Editing a minibinder against fumarylacetoacetate hydrolase

The binder covered a stretch of the target's surface made of β-strands, their connecting loops and neighbouring helices, where hydrophobic patches lay among charged side chains. The target was fumarylacetoacetate hydrolase from Pseudomonadota, and the binder had 66 residues.

Target sequence: MFFCKPADALVTEDRPVRYPLATEQLHHEVELVVALKSGGVNILEAEADNCIFGYAVGIDLTRRDLQAEAKRSGRPWDLAKSFDESAPLGTIVPRKRIKLNSKSSISLSVNGLNRQLGTLGEMIWNVDEIIQVLSSFYRLQAGDLIFMGTPSGVGPLLPGDDVDASIQGLPPIALRVLERD

Starting binder: MDRYERLSEIASEARASGSPAAVRAATAEIMALLEEDDEPVDTSRMSPDLLGVLRDPVVGGPLYRQ

Computed backbone of the complex, before any changes:
């Protein structure tokens, strides 16, 4: 299932995020992020690497209660996923400078306790396959960001929590959750 | 002028033009310049106009084996 977050969803500089409106169940999801330098439609898997600028660590912050309500009512998940500051994004490392492989770890901890841990090899489709699939539904473009899904262990965040997310070989994200205004 | 200031000017000029095609072309140019530098991109140093060239994040559903 694919959906978009607005451009204003991005949070940079490891700045803290405010606990969002309209939820009691903010959840973390650590994800590999792929940044594109070019795009197109119907991009073949064998040519997908040509579109890739690089990689970063990202967090797909989710209002889980709104997601559950949307599932029960058969409604779109936009409110669960597309909100202010919902997409923390780390430093983007150019593709040529890093070697990611199926054994590269992906992890997230909250207040020093591990919550998510997996490897990139656990992804059902690799980056090239995702670019091919997405480009059959969307025109991909330079500057696009693709969040590649999350390993098991998603769970709640509370105001005051410190979140650390990392992928082996990439700069990590550190994130603090602040009280709602 | 540092790399982020130069790139911010490209982004700002394209946005000020009001042309979606100009913004797409500037974004492609910015990404090519960033690739040529071959240095990590510190998103915390990007101006709002420059950060705005990173388009709508596309988020997949469960893509990991259970």
């Amino acid at each position: 299932m694919f959906f978009c977050k607005p451009a204003d969803a991005l949070v940079t500089e490891d700045r803290p995020v405010r606990y969002p409106l309209a939820t009691e169940q903010l959840h973390h999801e650590v994800e590999l992020v792929v940044a594109l330098k070019s795009g197109g439609v119907n991009i073949l898997e064998a040519e997908a690497d040509n579109c890739i600028f690089g990689y970063a660590v990202g967090i797909d912050l989710t209002r889980r209660d709104l997601q559950a309500e949307a599932k029960r009512s058969g409604r779109p998940w936009d409110l669960a996923k597309s909100f202010d500051e919902s997409a923390p994004l780390g430093t983007i490392v150019p593709r040529k400078r890093i070697k990611l492989n199926s054994k590269s770890s992906i992890s997230l901890s909250v207040n020093g306790l591990n919550r998510q841990l997996g490897t990139l090899g656990e992804m059902i489709w690799n980056v090239d396959e995702i670019i091919q699939v997405l480009s059959s539904f969307y025109r991909l473009q330079a500057g696009d960001l693709i969040f590649m899904g999350t390993p098991s262990g998603v769970g709640p965040l509370l105001p005051g929590d410190d979140v650390d997310a990392s992928i082996q070989g990439l700069p990590p994200i550190a994130l603090r959750v602040l009280e709602r205004d | 002028m540092d790399r982020y200031e130069r790139l911010s000017e490209i982004a700002s000029e394209a946005r000020a033009s009001g042309s979606p095609a100009a913004v797409r072309a500037a974004t492609a140019e910015i990404m090519a310049l960033l690739e040529e530098d071959d240095e990590p991109v510190d998103t915390s140093r990007m101006s709002p106009d420059l950060l705005g060239v990173l388009r709508d994040p596309v988020v997949g559903g469960p893509l990991y084996r259970q």

All structures and binding effects were computed with a model, and none was measured. Each design was made from, and compared with, the best one so far, called the template. Edits were carried forward only when a design became the template. Edited positions belong to the binder, and their contact partners to the target.

(1) T43A and Y64W changed two loop residues: Thr43 touched target Thr12 and Ile92, and Tyr64 lay against Glu122, Met123 and Gly149 to Pro151. Per the model, binding moved downward. Trp64 added Ile106 and a hydrogen bond to the Met148 backbone, while Ala43 lost Ile92. That loss may have outweighed the larger ring's gains, but the edits were not separated.

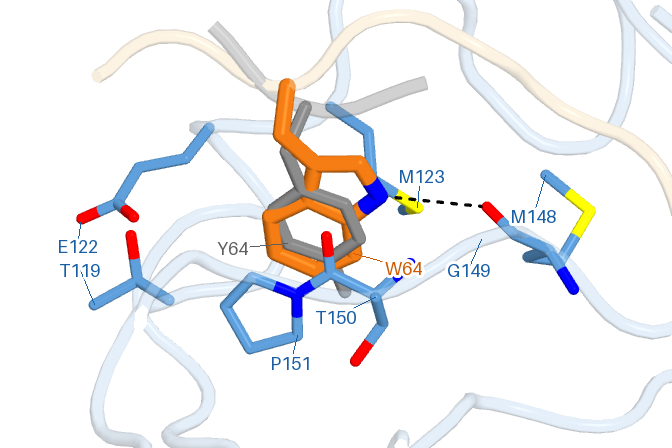
Y64W near target Glu122, Met123 and Met148 to Pro151, with the old side chain gray, the new one orange and target residues blue. These views use one predicted model apiece and draw its polar contacts as dashes; the text counts only contacts that most of the models share.

(2) L54Q replaced a loop leucine resting on target Leu10 and Leu145. With this edit, predicted binding was reduced. Gln54 retained only Leu145, and its polar amide was probably a poor match for this hydrophobic patch.

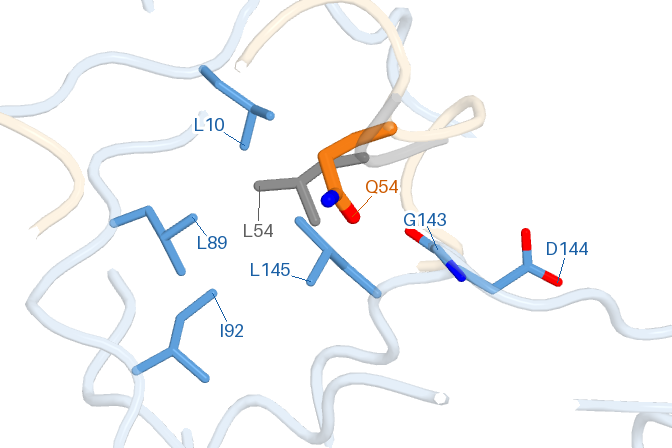
L54Q near target Leu10, Ile92 and Leu145.

(3) D38N and P40T altered two loop residues touching target Arg97, to which Asp38 also made a backbone hydrogen bond. Modelled affinity went up, and this design became the template. Asn38 kept the same contacts, Thr40 met Thr91 and Val93, and binder Glu39 gained a salt bridge with Arg97. Removing a charge and a rigid proline together may have let the loop resettle.

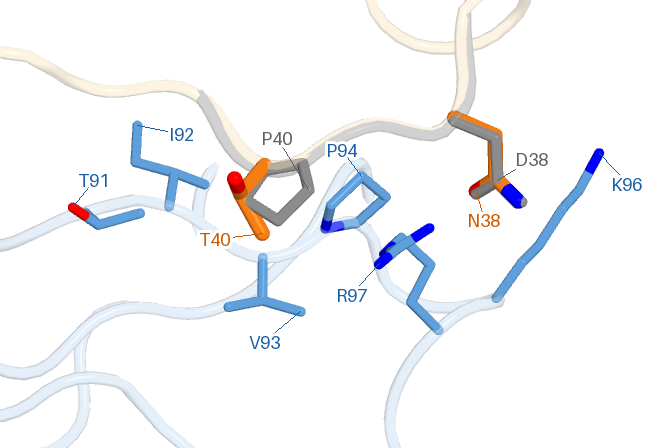
D38N and P40T near target Thr91, Val93 and Arg97.

(4) L34I and P62A changed a second-helix leucine touching target Phe53 and a loop proline touching Trp125. Predicted binding moved sharply downward. The model could not place the binder reliably, so contacts offered no explanation. Isoleucine's β-branch suits helices less well, and alanine frees a loop that proline restrains; either could have mattered.

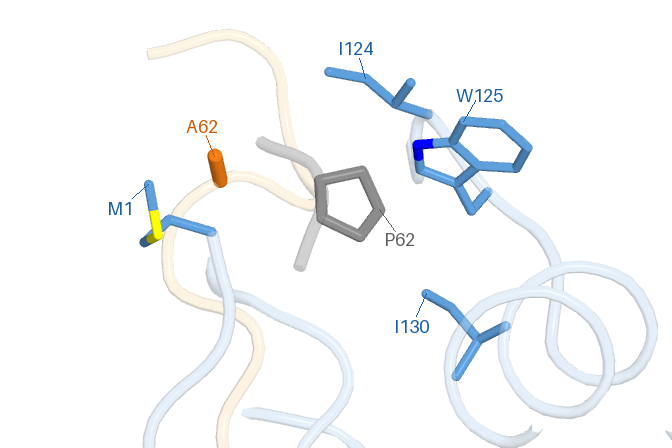
P62A near target Ile124 and Trp125.

(5) L54F put an aromatic ring in place of the leucine touching target Leu10 and Leu145. Binding was predicted to be maintained, and the template stayed. Phe54 traded Leu10 for Ile92 and Gly143, while binder Thr40 lost Thr91 and Thr43 lost a hydrogen bond to Leu89. The patch apparently accepted a larger hydrophobe, at some cost to the adjoining loop.

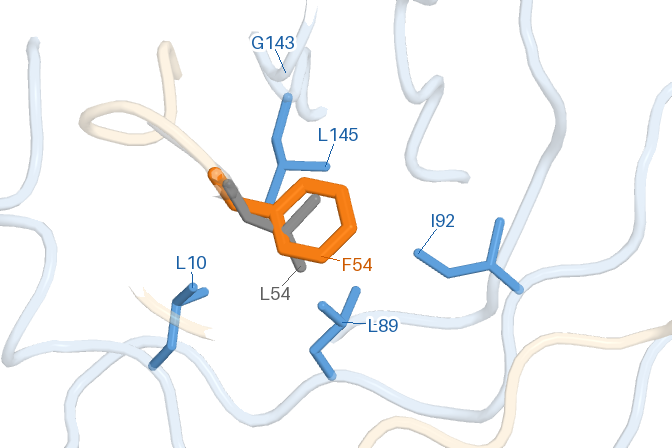
L54F near target Leu10, Ile92, Gly143 and Leu145.

(6) D42H and R65L removed two loop charges: Asp42 sat near the like-charged target Glu13, and Arg65 touched Ile124 and paired its backbone with Glu122. Computed affinity went down steeply. His42 touched Thr91, Leu65 kept both of the arginine's contacts, and binder Pro57 lost Leu10. These modest changes did not explain the drop.

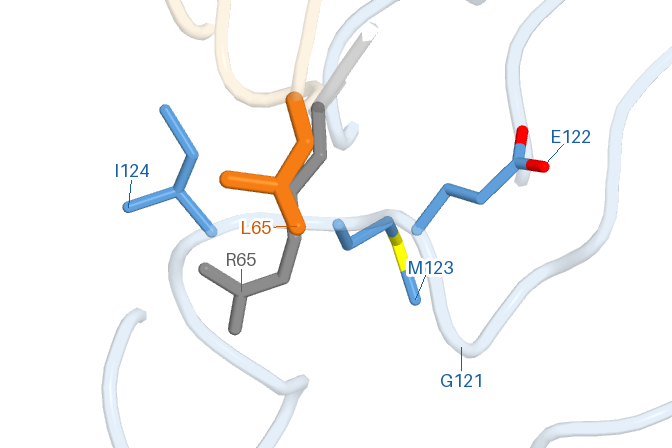
R65L near target Gly121 to Ile124.

(7) E35H replaced a helix glutamate that touched target Phe53 and formed a salt bridge with Lys37. V59R replaced a strand valine against Phe3, Lys5, Asp60 and Phe147. Per the model, binding declined. His35 lost the salt bridge, and Arg59 lost Asp60. Either the missing ion pair or a positive charge beside Lys5 and two phenylalanines could have been responsible.

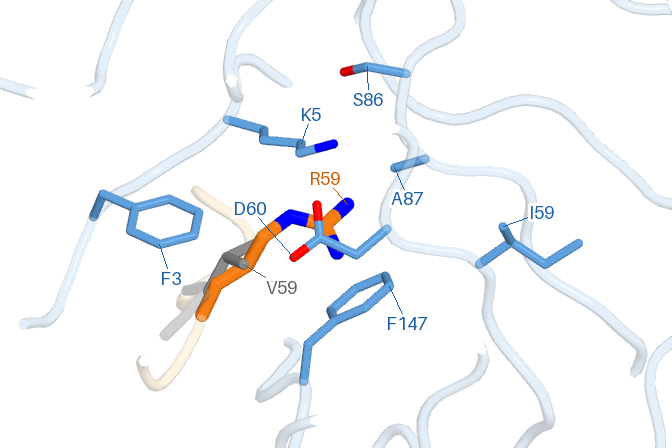
V59R near target Phe3, Lys5, Asp60 and Phe147.

(8) D56N neutralized a strand aspartate that touched target Lys5 and Pro6 and hydrogen-bonded to the Ala7 backbone. Predicted binding was enhanced, making this the template. Asn56 instead hydrogen-bonded to Asp144, which binder Arg55 stopped resting against. An amide can donate to a carboxylate that aspartate would repel, so losing the charge probably helped.

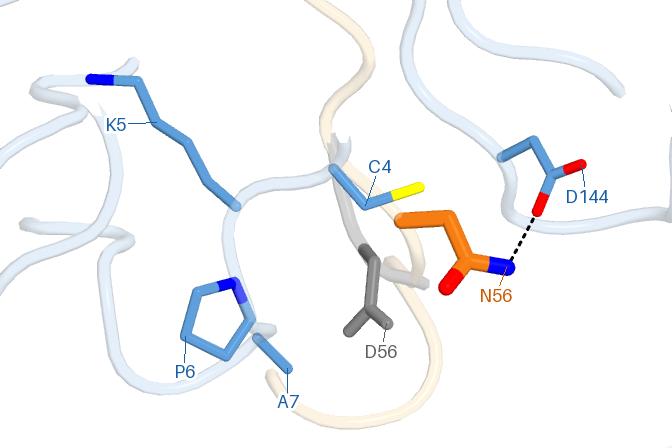
D56N near target Lys5, Pro6, Ala7 and Asp144.

(9) V41G and L54F changed loop Val41, which touched target Phe53 and paired its backbone with Ile92, and Leu54, now touching only Leu145. Modelled affinity fell heavily. Gly41 lost both contacts and only grazed Arg97. Phe54 reached Phe53, from which binder Met31 and Glu35 withdrew. Since L54F alone had been neutral on an earlier template, the small, flexible glycine was the likelier cause.

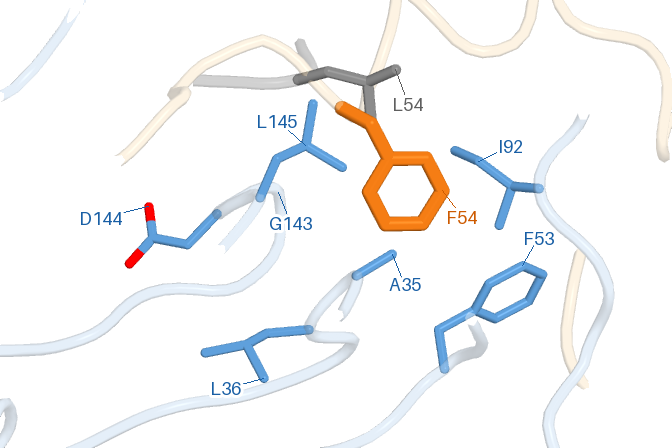
L54F near target Ala35, Phe53, Ile92 and Leu145.

(10) A28I enlarged a helix alanine that just brushed target Ala142, and V41S replaced the valine against Phe53 and Ile92. Per the model, binding moved far downward, and no dependable placement emerged. As in design 9, position 41 had lost its hydrophobic side chain, suggesting that it anchored the loop, although crowding by Ile28 could not be excluded.

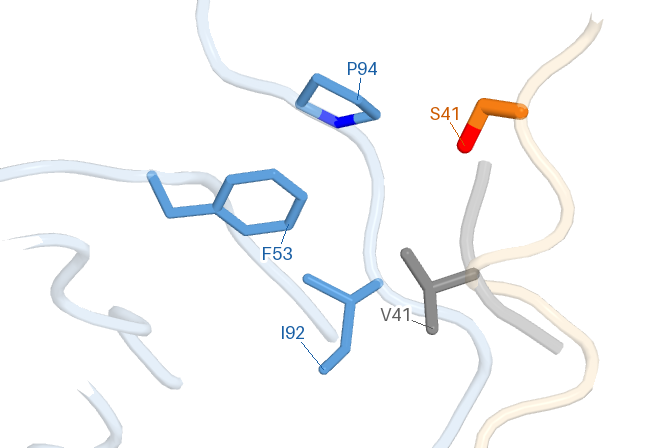
V41S, laid onto the earlier design's pose, near target Phe53, Ile92 and Pro94.

(11) L54F, at the leucine touching target Leu145, was combined with P57I. Pro57, in the strand, touched Lys5, Pro6, Leu10 and Phe147 and hydrogen-bonded to the Lys5 backbone. Predicted binding was enhanced, and this design became the template. Phe54 covered Leu10, Ile92, Gly143 and Leu145, and binder Arg55 gained a salt bridge with Asp144. Ile57 met Leu134 and Asp144 and paired its backbone with Leu145 and Phe147.

The strand had shifted by one residue, with binder Asn56 taking the proline's place at Lys5. Isoleucine favors strands and has the backbone NH that proline lacks, which plausibly allowed this pairing, but P57I was never tested alone.

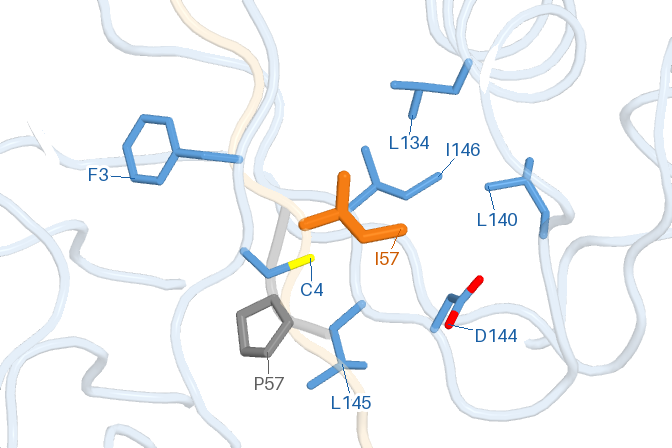
P57I near target Leu134, Asp144 and Leu145.

(12) T40P restored the original proline where Thr40 touched target Thr91 and Val93. Computed affinity held steady, and the template stayed. Pro40 returned to Arg97, suggesting that the threonine's contacts were dispensable at this stage.

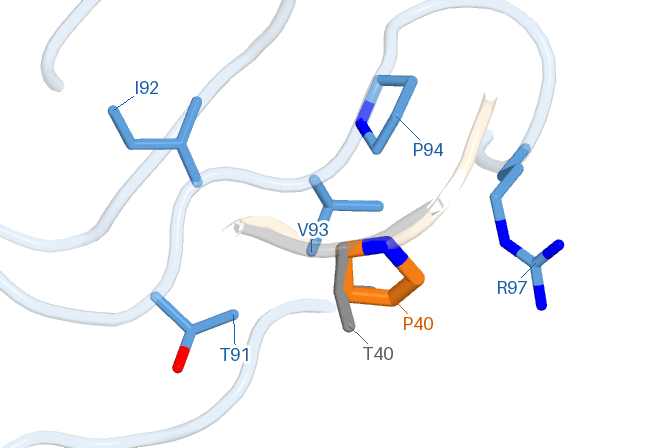
T40P near target Thr91, Val93 and Arg97.

(13) E39R reversed the loop charge paired with target Arg97, and I57L changed the strand residue against Leu134 and Asp144. Per the model, binding moved neither up nor down. Arg39 lost the salt bridge, while Leu57 exchanged Leu134 for Ile146 and kept its backbone pairing. Binder Thr43 and Leu51 gained Thr12. Unless effects cancelled, the salt bridge mattered little and either hydrophobe served at 57.

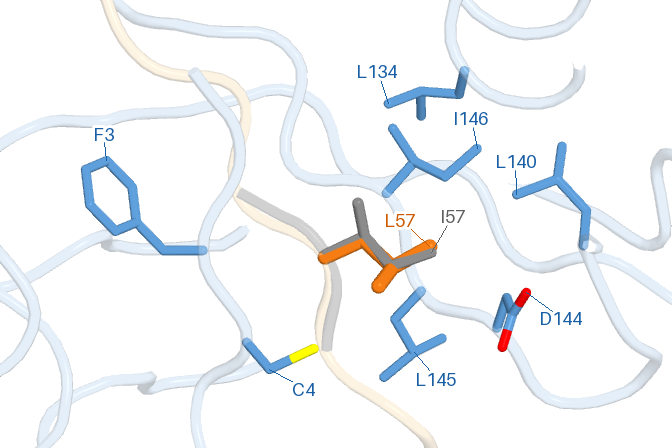
I57L near target Leu134, Asp144, Leu145 and Ile146.

(14) R24T shortened a helix residue touching target Gln141, and Y64W enlarged the ring against Glu122, Met123 and Gly149 to Pro151. Binding was predicted to be maintained, so neither edit was kept. Thr24 scarcely reached Gln141. Trp64 added Ile106, Thr119, Leu120 and hydrogen bonds to the Met148 and Gly149 backbones. The site evidently had room for tryptophan, yet neither design containing it showed a net benefit.

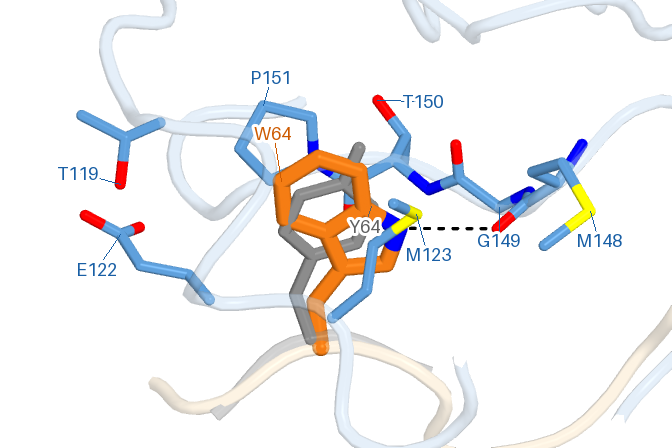
Y64W near target Thr119, Glu122, Met123 and Met148 to Pro151.

(15) N56G removed a side chain touching target Lys5, Leu10 and Phe147. L63V shortened a loop residue that touched Gly149 and paired its backbone with Ile124. Modelled affinity held steady. Gly56 kept only its backbone bond to Lys5, while Val63 kept its contacts and added Met123, Trp125 and Met148. The preserved backbone bonds may have sufficed, or gains may have offset losses.

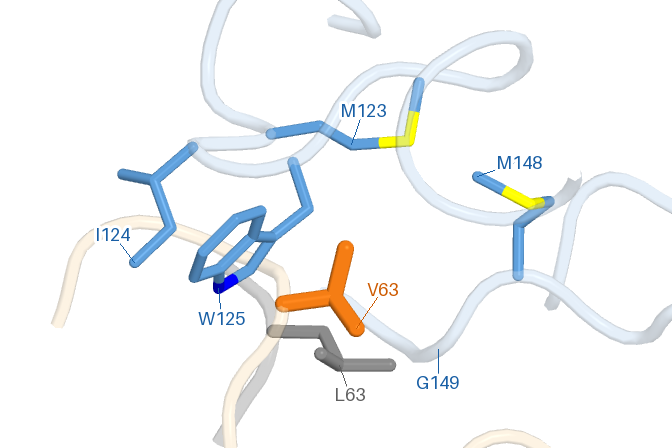
L63V near target Met123, Ile124, Trp125 and Gly149.

Design 11 was the best overall, carrying D38N, P40T, L54F, D56N and P57I. It was predicted to bind far better than the starting binder, with a confidently modelled interface.

Final binder: MDRYERLSEIASEARASGSPAAVRAATAEIMALLEEDNETVDTSRMSPDLLGVFRNIVVGGPLYRQ

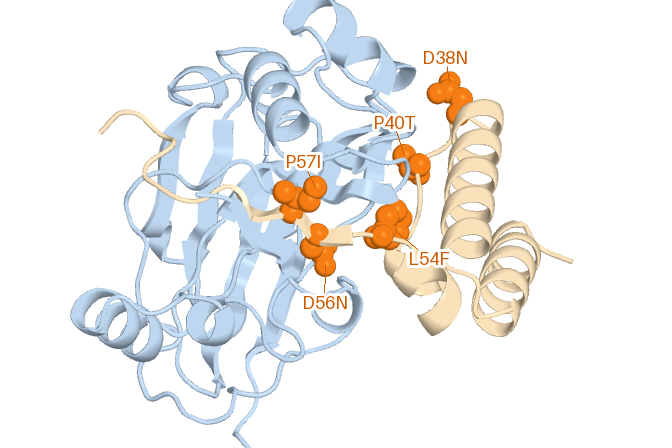
The final complex, with the target pale blue, the binder pale orange and side chains that differ from the start as orange spheres.

The predictions favored a binder strand, residues 55 to 59, paired with the target's backbone at Phe3 and Lys5 on one side and Gly143, Leu145 and Phe147 on the other. The preferred side chains were arginine at 55 beside Asp144, an uncharged residue at 56, isoleucine or leucine at 57, and leucine or phenylalanine at 54. Valines remained at 58 and 59.

On one flank, binder Met31, Leu34, Glu35 and Val41 covered target Phe53, with Glu35 paired to Lys37. On the other, binder residues 63 to 65 bonded to the backbone of target Gly121 to Ile124 and presented an aromatic ring at 64. Positions 24, 39 and 40 appeared tolerant.

The predictions argued against glutamine at 54, aspartate at 56 and, less directly, a small or polar residue at 41. Changes to Leu34 with Pro62, Asp42 with Arg65, and Glu35 with Val59 were also disfavored, though only as pairs.